Client: The target is a DUF3368 domain-containing protein from Desulfobacterales: MVVSDSSPLIALSSVDRLDLLKLLFDTVIIPVVVHDEVVGITSKNHGELPSFIRIEPVATEFPVRFLKLNLHTGESEAIALALERGIQGIILDDKHAREIATDLGLKVIGTLGLLILAKRKGFLLEVRLLITQIIERVNFRIAPSVLNRALSLIDEPSL

The starting minibinder is: MSSSEELEELLKELEKLLKDLIKGKNGKKPSEYRSKVEEIAFKFNKKSKSNKDKKSKRAFLKLIFKIWKALRQQ

Predicted structure:
């Protein structure tokens, strides 16, 4: 199981592939603020998320308060929730959030990384097509050099 | 004193606080440690600037997390 921030959920929802999260991680845990943000942006299933995405409160505000000095609320609560529950894996896209989560001992994967993992496990045939749609539909930001390097590692053509 | 030296002194204060907490011999309540952490954090946030202080900000969060873990285990 893993904890997730809003960006990966919004991205995968935009291409109807939230199922990849169940296939890779079985259960996804999100803070209330992340849930509210995602359902406020997406209209799929009338704003409902699949049952394998579980909403959990952050039980203590320490160190959430200090994380919020440097990060958005969703990222801060996701990191705090993972640390509090002893969940080692977290899905984060923001570079600064990923660095902080790594510093605190969490295992970080991003949206592009999880798509690559899904292909390697046989759950996804072509990452290139899906990431192109995500970029177009939700203005997902990724450096072209990072994207093309990742695609070459899984033997897919550059964009 | 430079901004970098001031941040380093605040980090050393946090390190001392963590060592004191781990030793557990001082009779201080968890609330006293939390209050001191809040005081240091306020000074740190005022003195830390944008990207030039990134390394110090990460060290700060690591120490805050270690103190939190130690308090939680009590």

Consultant: Every structure here, and every verdict on whether binding rises, falls or holds, is computed rather than measured.

Client: What happens with E38->D + K57->R + L61->M + F65->T in the binder?

Consultant: This candidate is predicted to bind far more weakly, and it has no reliable placement on the target. In the starting design, our baseline, E38 forms a salt bridge with target R65, L61 rests against target F66, L67 and I100, and F65 covers target L83 and L104. Small, polar threonine probably covers that greasy patch poorly, though the other replacements may share the blame.

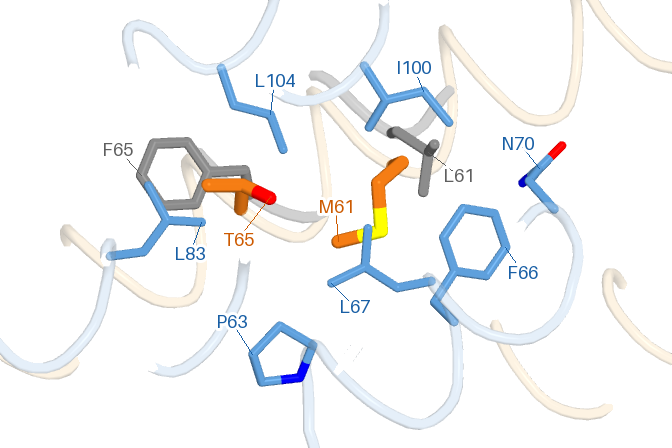
L61->M and F65->T near target F66, L67, L83, I100 and L104, with old side chains gray, new ones orange and target residues blue. In every panel, a dashed line is a polar contact in that particular model; a bond that most other predictions lack is treated as absent in the text.

Client: What about M1->P + K55->E + L61->T + I64->V?

Consultant: The combination is computed to be unfavorable. Binder positions 1 and 55 do not engage the target, and V64 meets target F62 and F66 as isoleucine does. T61 exchanges leucine's hydrophobic contacts for a hydrogen bond to target N70. That may be a poor trade in this pose, but no replacement is tested alone.

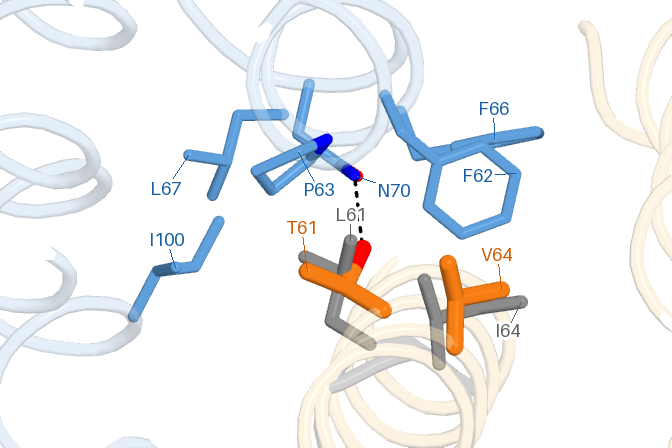
L61->T and I64->V beside target F62, F66, L67, N70 and I100.

Client: And V37->T + K62->P + I64->S?

Consultant: These are predicted to impair binding severely, leaving no trustworthy bound structure. Baseline V37 and I64 both lie against target F62 and F66, where hydroxyl groups are likely poor substitutes for hydrocarbon. Binder K62 leans on target D103 from the third helix, which proline could also distort.

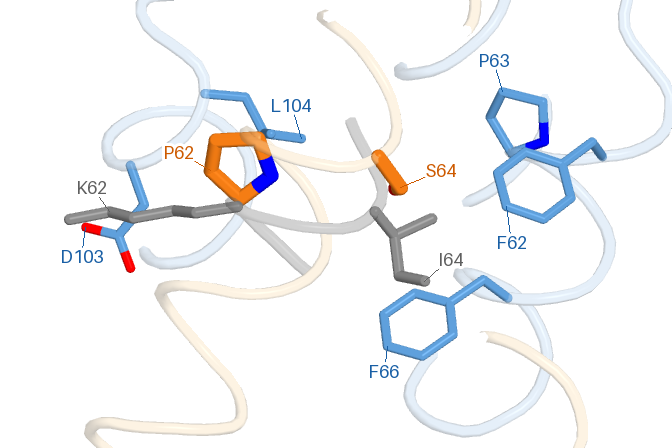
I64->S and K62->P near target F62, F66, D103 and L104.

Client: How does E38->Q + R72->Y fare?

Consultant: It is predicted to bind much more weakly, and its position on the target is uncertain. Glutamine lacks the charge for binder E38's salt bridge to target R65. Binder R72 lies along target E84 and hydrogen-bonds to its backbone, a reach tyrosine may not reproduce. Either loss could matter.

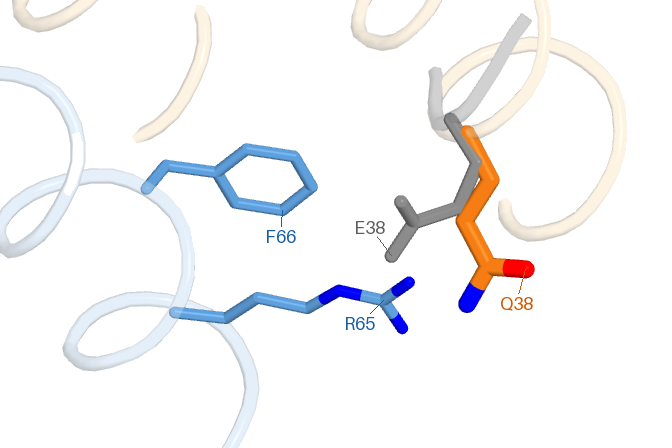
E38->Q beside target R65 and F66.

Client: What does N45->S + I64->L + F65->L do?

Consultant: It is predicted to impair binding. Binder S45 sits against target L69, which asparagine only grazes, and L65 still reaches target L83 and L104. Binder L64 keeps target F66 but loses F62. That loss, or leucine's smaller surface at 65, may explain the decline even though both positions stay hydrophobic.

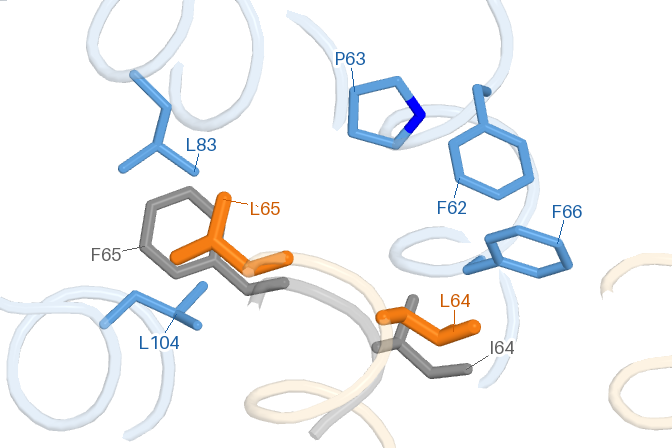
F65->L and I64->L among target F62, F66, L83 and L104.

Client: Suppose the replacements are R34->Y + L61->T + I64->V?

Consultant: This candidate is predicted to bind more tightly and becomes the baseline. Binder R34 has no lasting target contact, whereas Y34 lays its ring against target F62. T61 now meets target F66 and L104, and V64 retains F62 and F66. Binder E38 also gains target F62, and binder F65 gains F66.

The same replacements at 61 and 64 appear in an earlier, unfavorable candidate, so tyrosine is the likeliest source of the gain. That remains an inference, since the earlier candidate also alters positions 1 and 55.

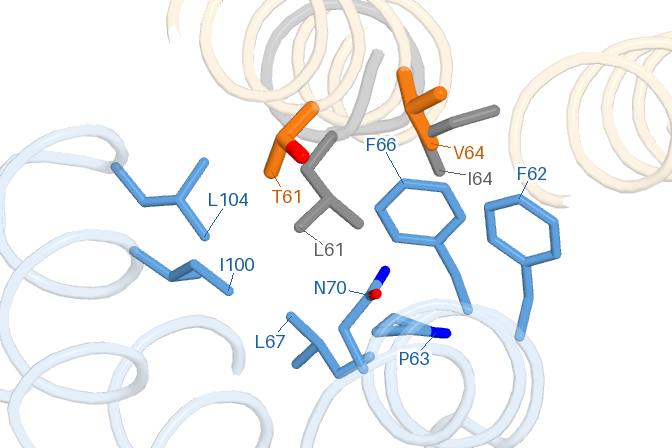
L61->T and I64->V with target F62, F66, L67, N70, I100 and L104.

Client: From there, what about E38->D + K62->N + W68->I?

Consultant: The set is computed to be strongly unfavorable, with no dependable docking. Baseline W68, on the third helix, spans target T60, F62, P63, L83 and E84, an area isoleucine is probably too small to cover. Shortening binder E38 and K62 could also disturb their contacts with target R65 and D103.

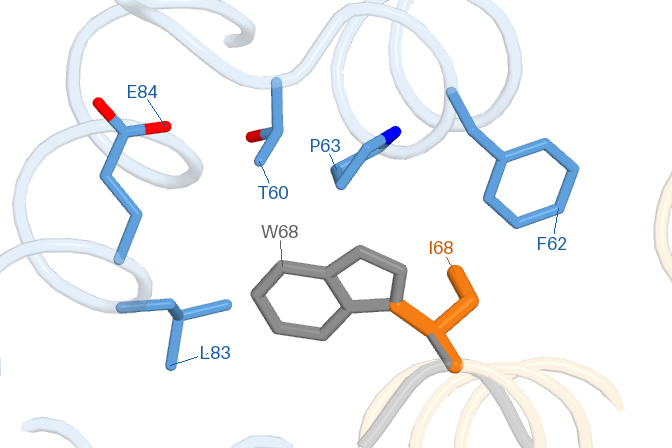
W68->I laid onto the earlier design's pose, near target T60, F62, P63, L83 and E84.

Client: And N45->H + S56->I?

Consultant: The pair is predicted to improve binding, and both replacements join the baseline. On the binder's second helix, N45 only brushes target L69 and N70, while H45 settles against L69, plausibly because its ring offers leucine a broader face. Binder position 56 stays off the target, though an indirect contribution is possible.

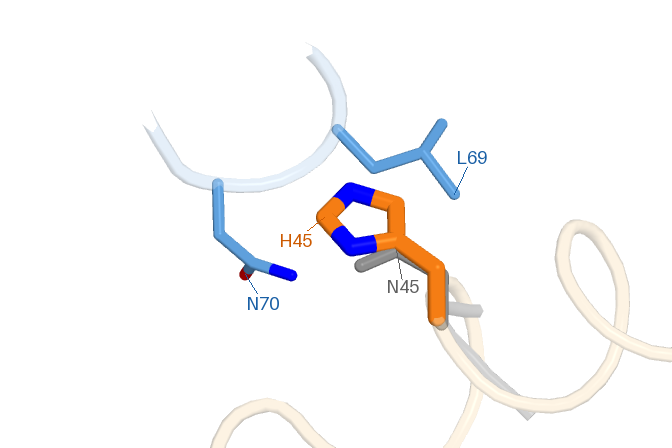
N45->H beside target L69 and N70.

Client: What comes of S4->R + S35->E + K36->E + V37->I?

Consultant: This candidate is predicted to bind more tightly, so all four are carried forward. Binder I37 touches target F62 as valine does, with an extra carbon that may fill the space better. Positions 4, 35 and 36 make no persistent target contact before or after, so the contacts alone do not explain the gain.

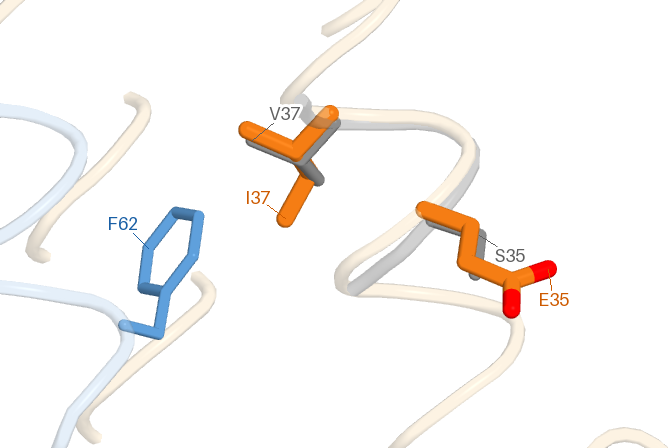
V37->I and S35->E near target F62.

Client: How about F42->V + K49->T?

Consultant: Predicted binding is essentially unchanged, and the baseline stays. Binder position 42 is in the second helix and 49 in a loop, and neither engages the target with its old or new side chain.

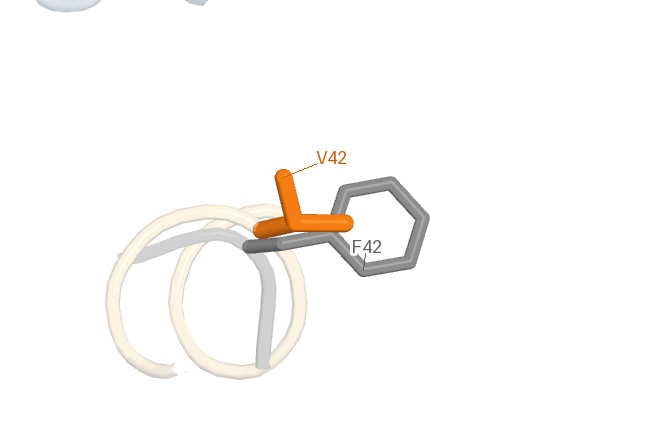
F42->V, with no target residue close enough to be drawn.

Client: What is the result of I22->K + E35->K + T61->K + Q73->S?

Consultant: They are predicted to impair binding greatly. Of these binder positions, only 61 touches the target. Lysine there keeps target F66, drops L104, reaches I100 and forms a salt bridge with D103. Meanwhile binder K54 loses its salt bridge to target E99, and binder K62 loses D103. A long, charged side chain at this largely hydrophobic spot may displace its neighbors, although the charge reversal at 35 could contribute.

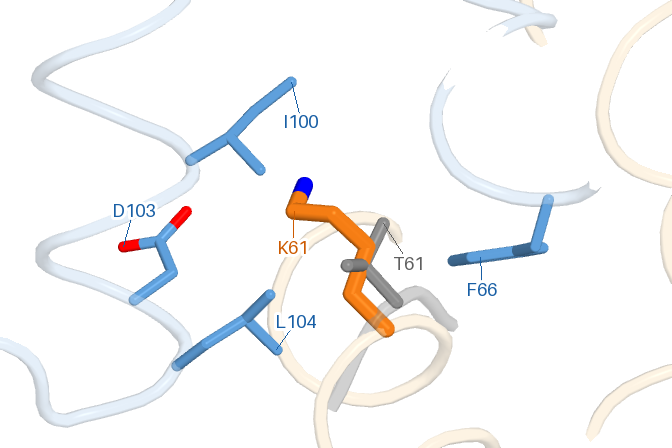
T61->K among target F66, I100, D103 and L104.

Client: And Y34->W + W68->V?

Consultant: The pair is computed to be about neutral and is not kept. Binder V68 holds target F62 and P63 but gives up T60, L83 and E84, while W34 keeps F62 and picks up T60. Binder A41 also gains target F62, and K54 loses its bridge to target E99. The larger ring at 34 may offset the smaller side chain at 68, so tryptophan there is not indispensable in every setting.

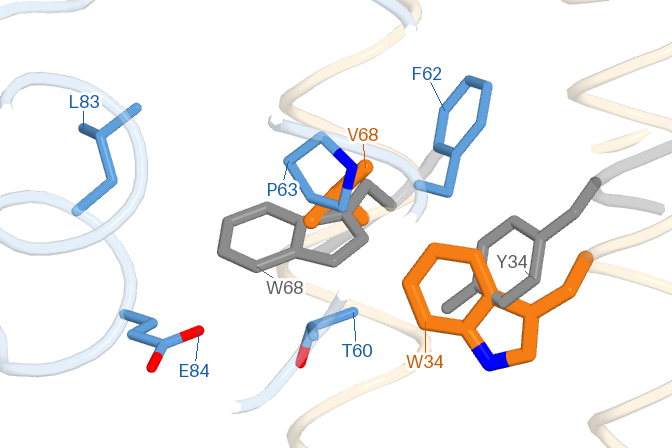
W68->V and Y34->W around target T60, F62, P63, L83 and E84.

Client: What about L7->A + I22->K + N26->S + D53->V?

Consultant: These are predicted to leave binding much as it is, and the baseline stands. They sit in the binder's first helix and loops, with no sustained target contact before or after. I22->K is tolerated here, which suggests it is not the main trouble in the candidate with K61.

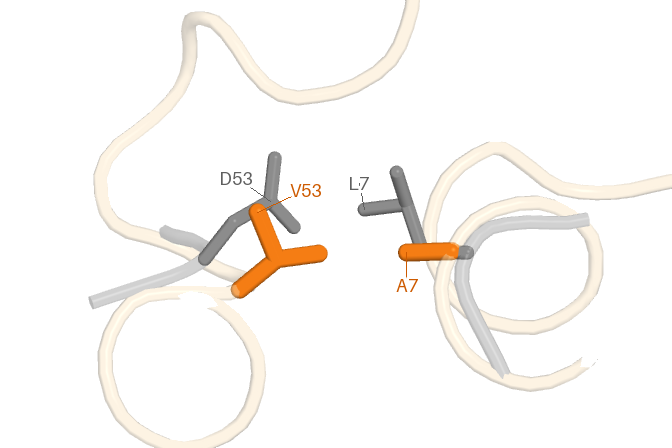
L7->A and D53->V, with no target residue near enough to show.

Client: How does I37->V + E38->Y + K54->R + V64->W turn out?

Consultant: It is predicted to bind more weakly. Binder V37 keeps target F62. Y38 lies against target R65 and L69 but loses F62 and the salt bridge, which binder E35 takes over. R54 pairs with target D103 as well as E99.

Binder W64 leaves target F62 and spreads across P63, F66, L67 and L104, while binder T61, K62 and F65 lose target F66, D103 and P63, respectively. Tryptophan may be crowding its neighbors, so new contacts need not mean a better fit.

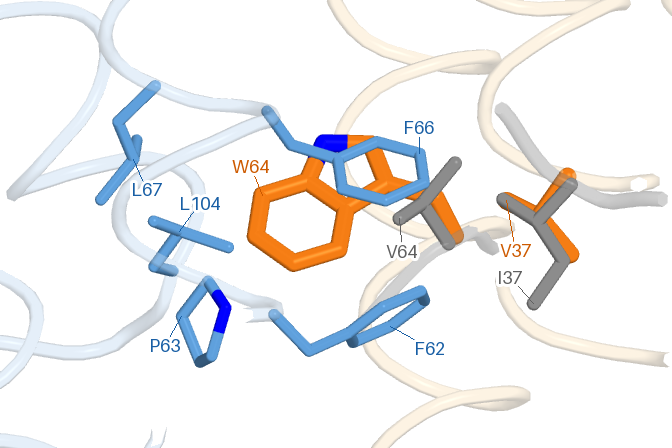
V64->W and I37->V with target F62, P63, F66, L67 and L104.

Client: And V64->I + W68->S?

Consultant: The pair is computed to be highly unfavorable. Binder S68 retains only target P63 from tryptophan's broad footprint. I64 holds target F62 but loses F66, as does binder F65, while binder K62 gains target L104. Serine is the likelier cause, being small and polar, and unlike the V68 candidate this one has no W34 to compensate.

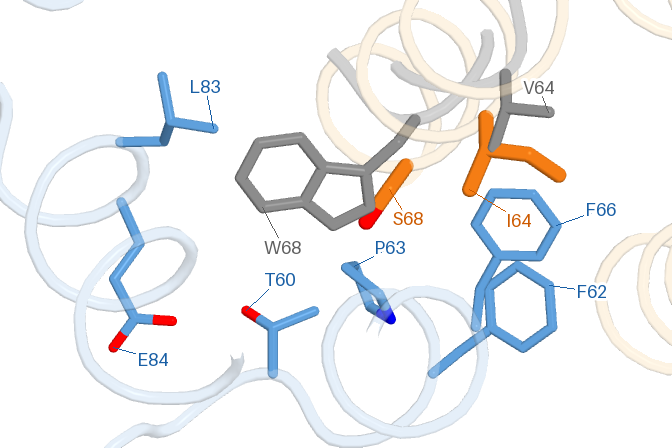
W68->S and V64->I near target T60, F62, P63, F66, L83 and E84.

Client: What does E38->D + K46->E + S48->T give?

Consultant: Predicted binding holds roughly steady, so the baseline remains. Binder D38 loses target F62 but preserves the salt bridge to R65, and positions 46 and 48 stay clear of the target. Either acid seems workable here, hinting that the earlier D38 candidates suffer mainly from their other replacements.

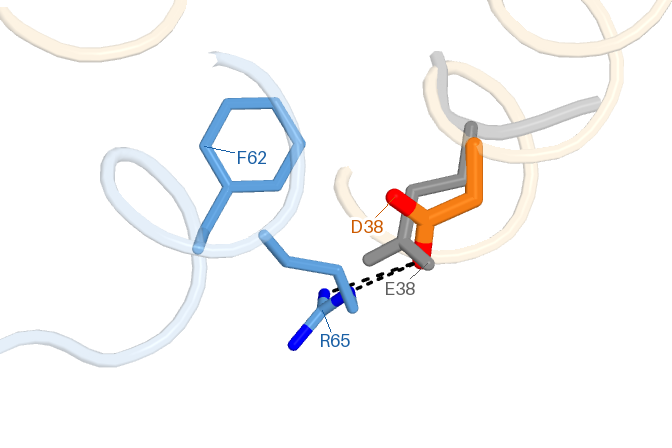
E38->D beside target F62 and R65.

Client: Which design is best overall?

Consultant: The one carrying S4->R + R34->Y + S35->E + K36->E + V37->I + N45->H + S56->I + L61->T + I64->V. It is predicted to bind far more tightly than the start, with a confidently modelled interface. Its sequence is: MSSREELEELLKELEKLLKDLIKGKNGKKPSEYYEEIEEIAFKFHKKSKSNKDKKIKRAFTKLVFKIWKALRQQ

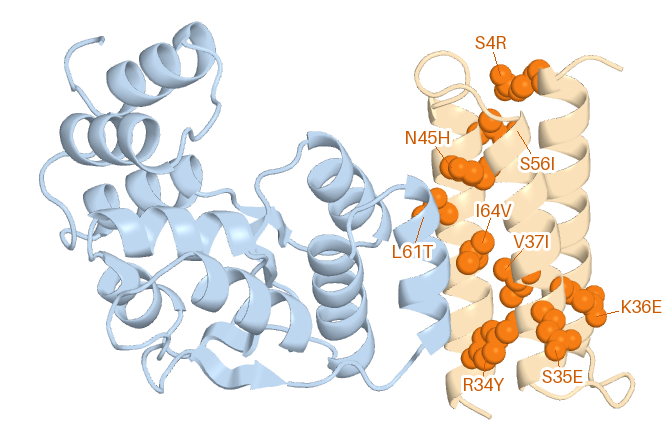
The whole final complex, with the target pale blue, the binder pale orange and side chains that differ from the start as orange spheres.

Client: So what does this target want from a binder?

Consultant: The predictions favor close hydrophobic cover of target F62 and F66 by the binder's second and third helices. That means an aromatic ring at 34, compact side chains such as I37, A41, T61 and V64, and the ring of F60. Binder F65 and W68 extend the cover over target P63 and L83, with F65 also reaching L67 and L104, and H45 meets target L69.

Around that patch, they favor an acid at binder 38 for target R65, binder K54, R58 and K62 toward target E99 and D103, and binder R72 at the backbone of target E84.

They discourage small polar residues at binder 64, 65 and 68, lysine at 61, tryptophan at 64, proline within the third helix, and shrinking W68 without compensation nearby. Since every candidate combines replacements, each of these preferences is an inference.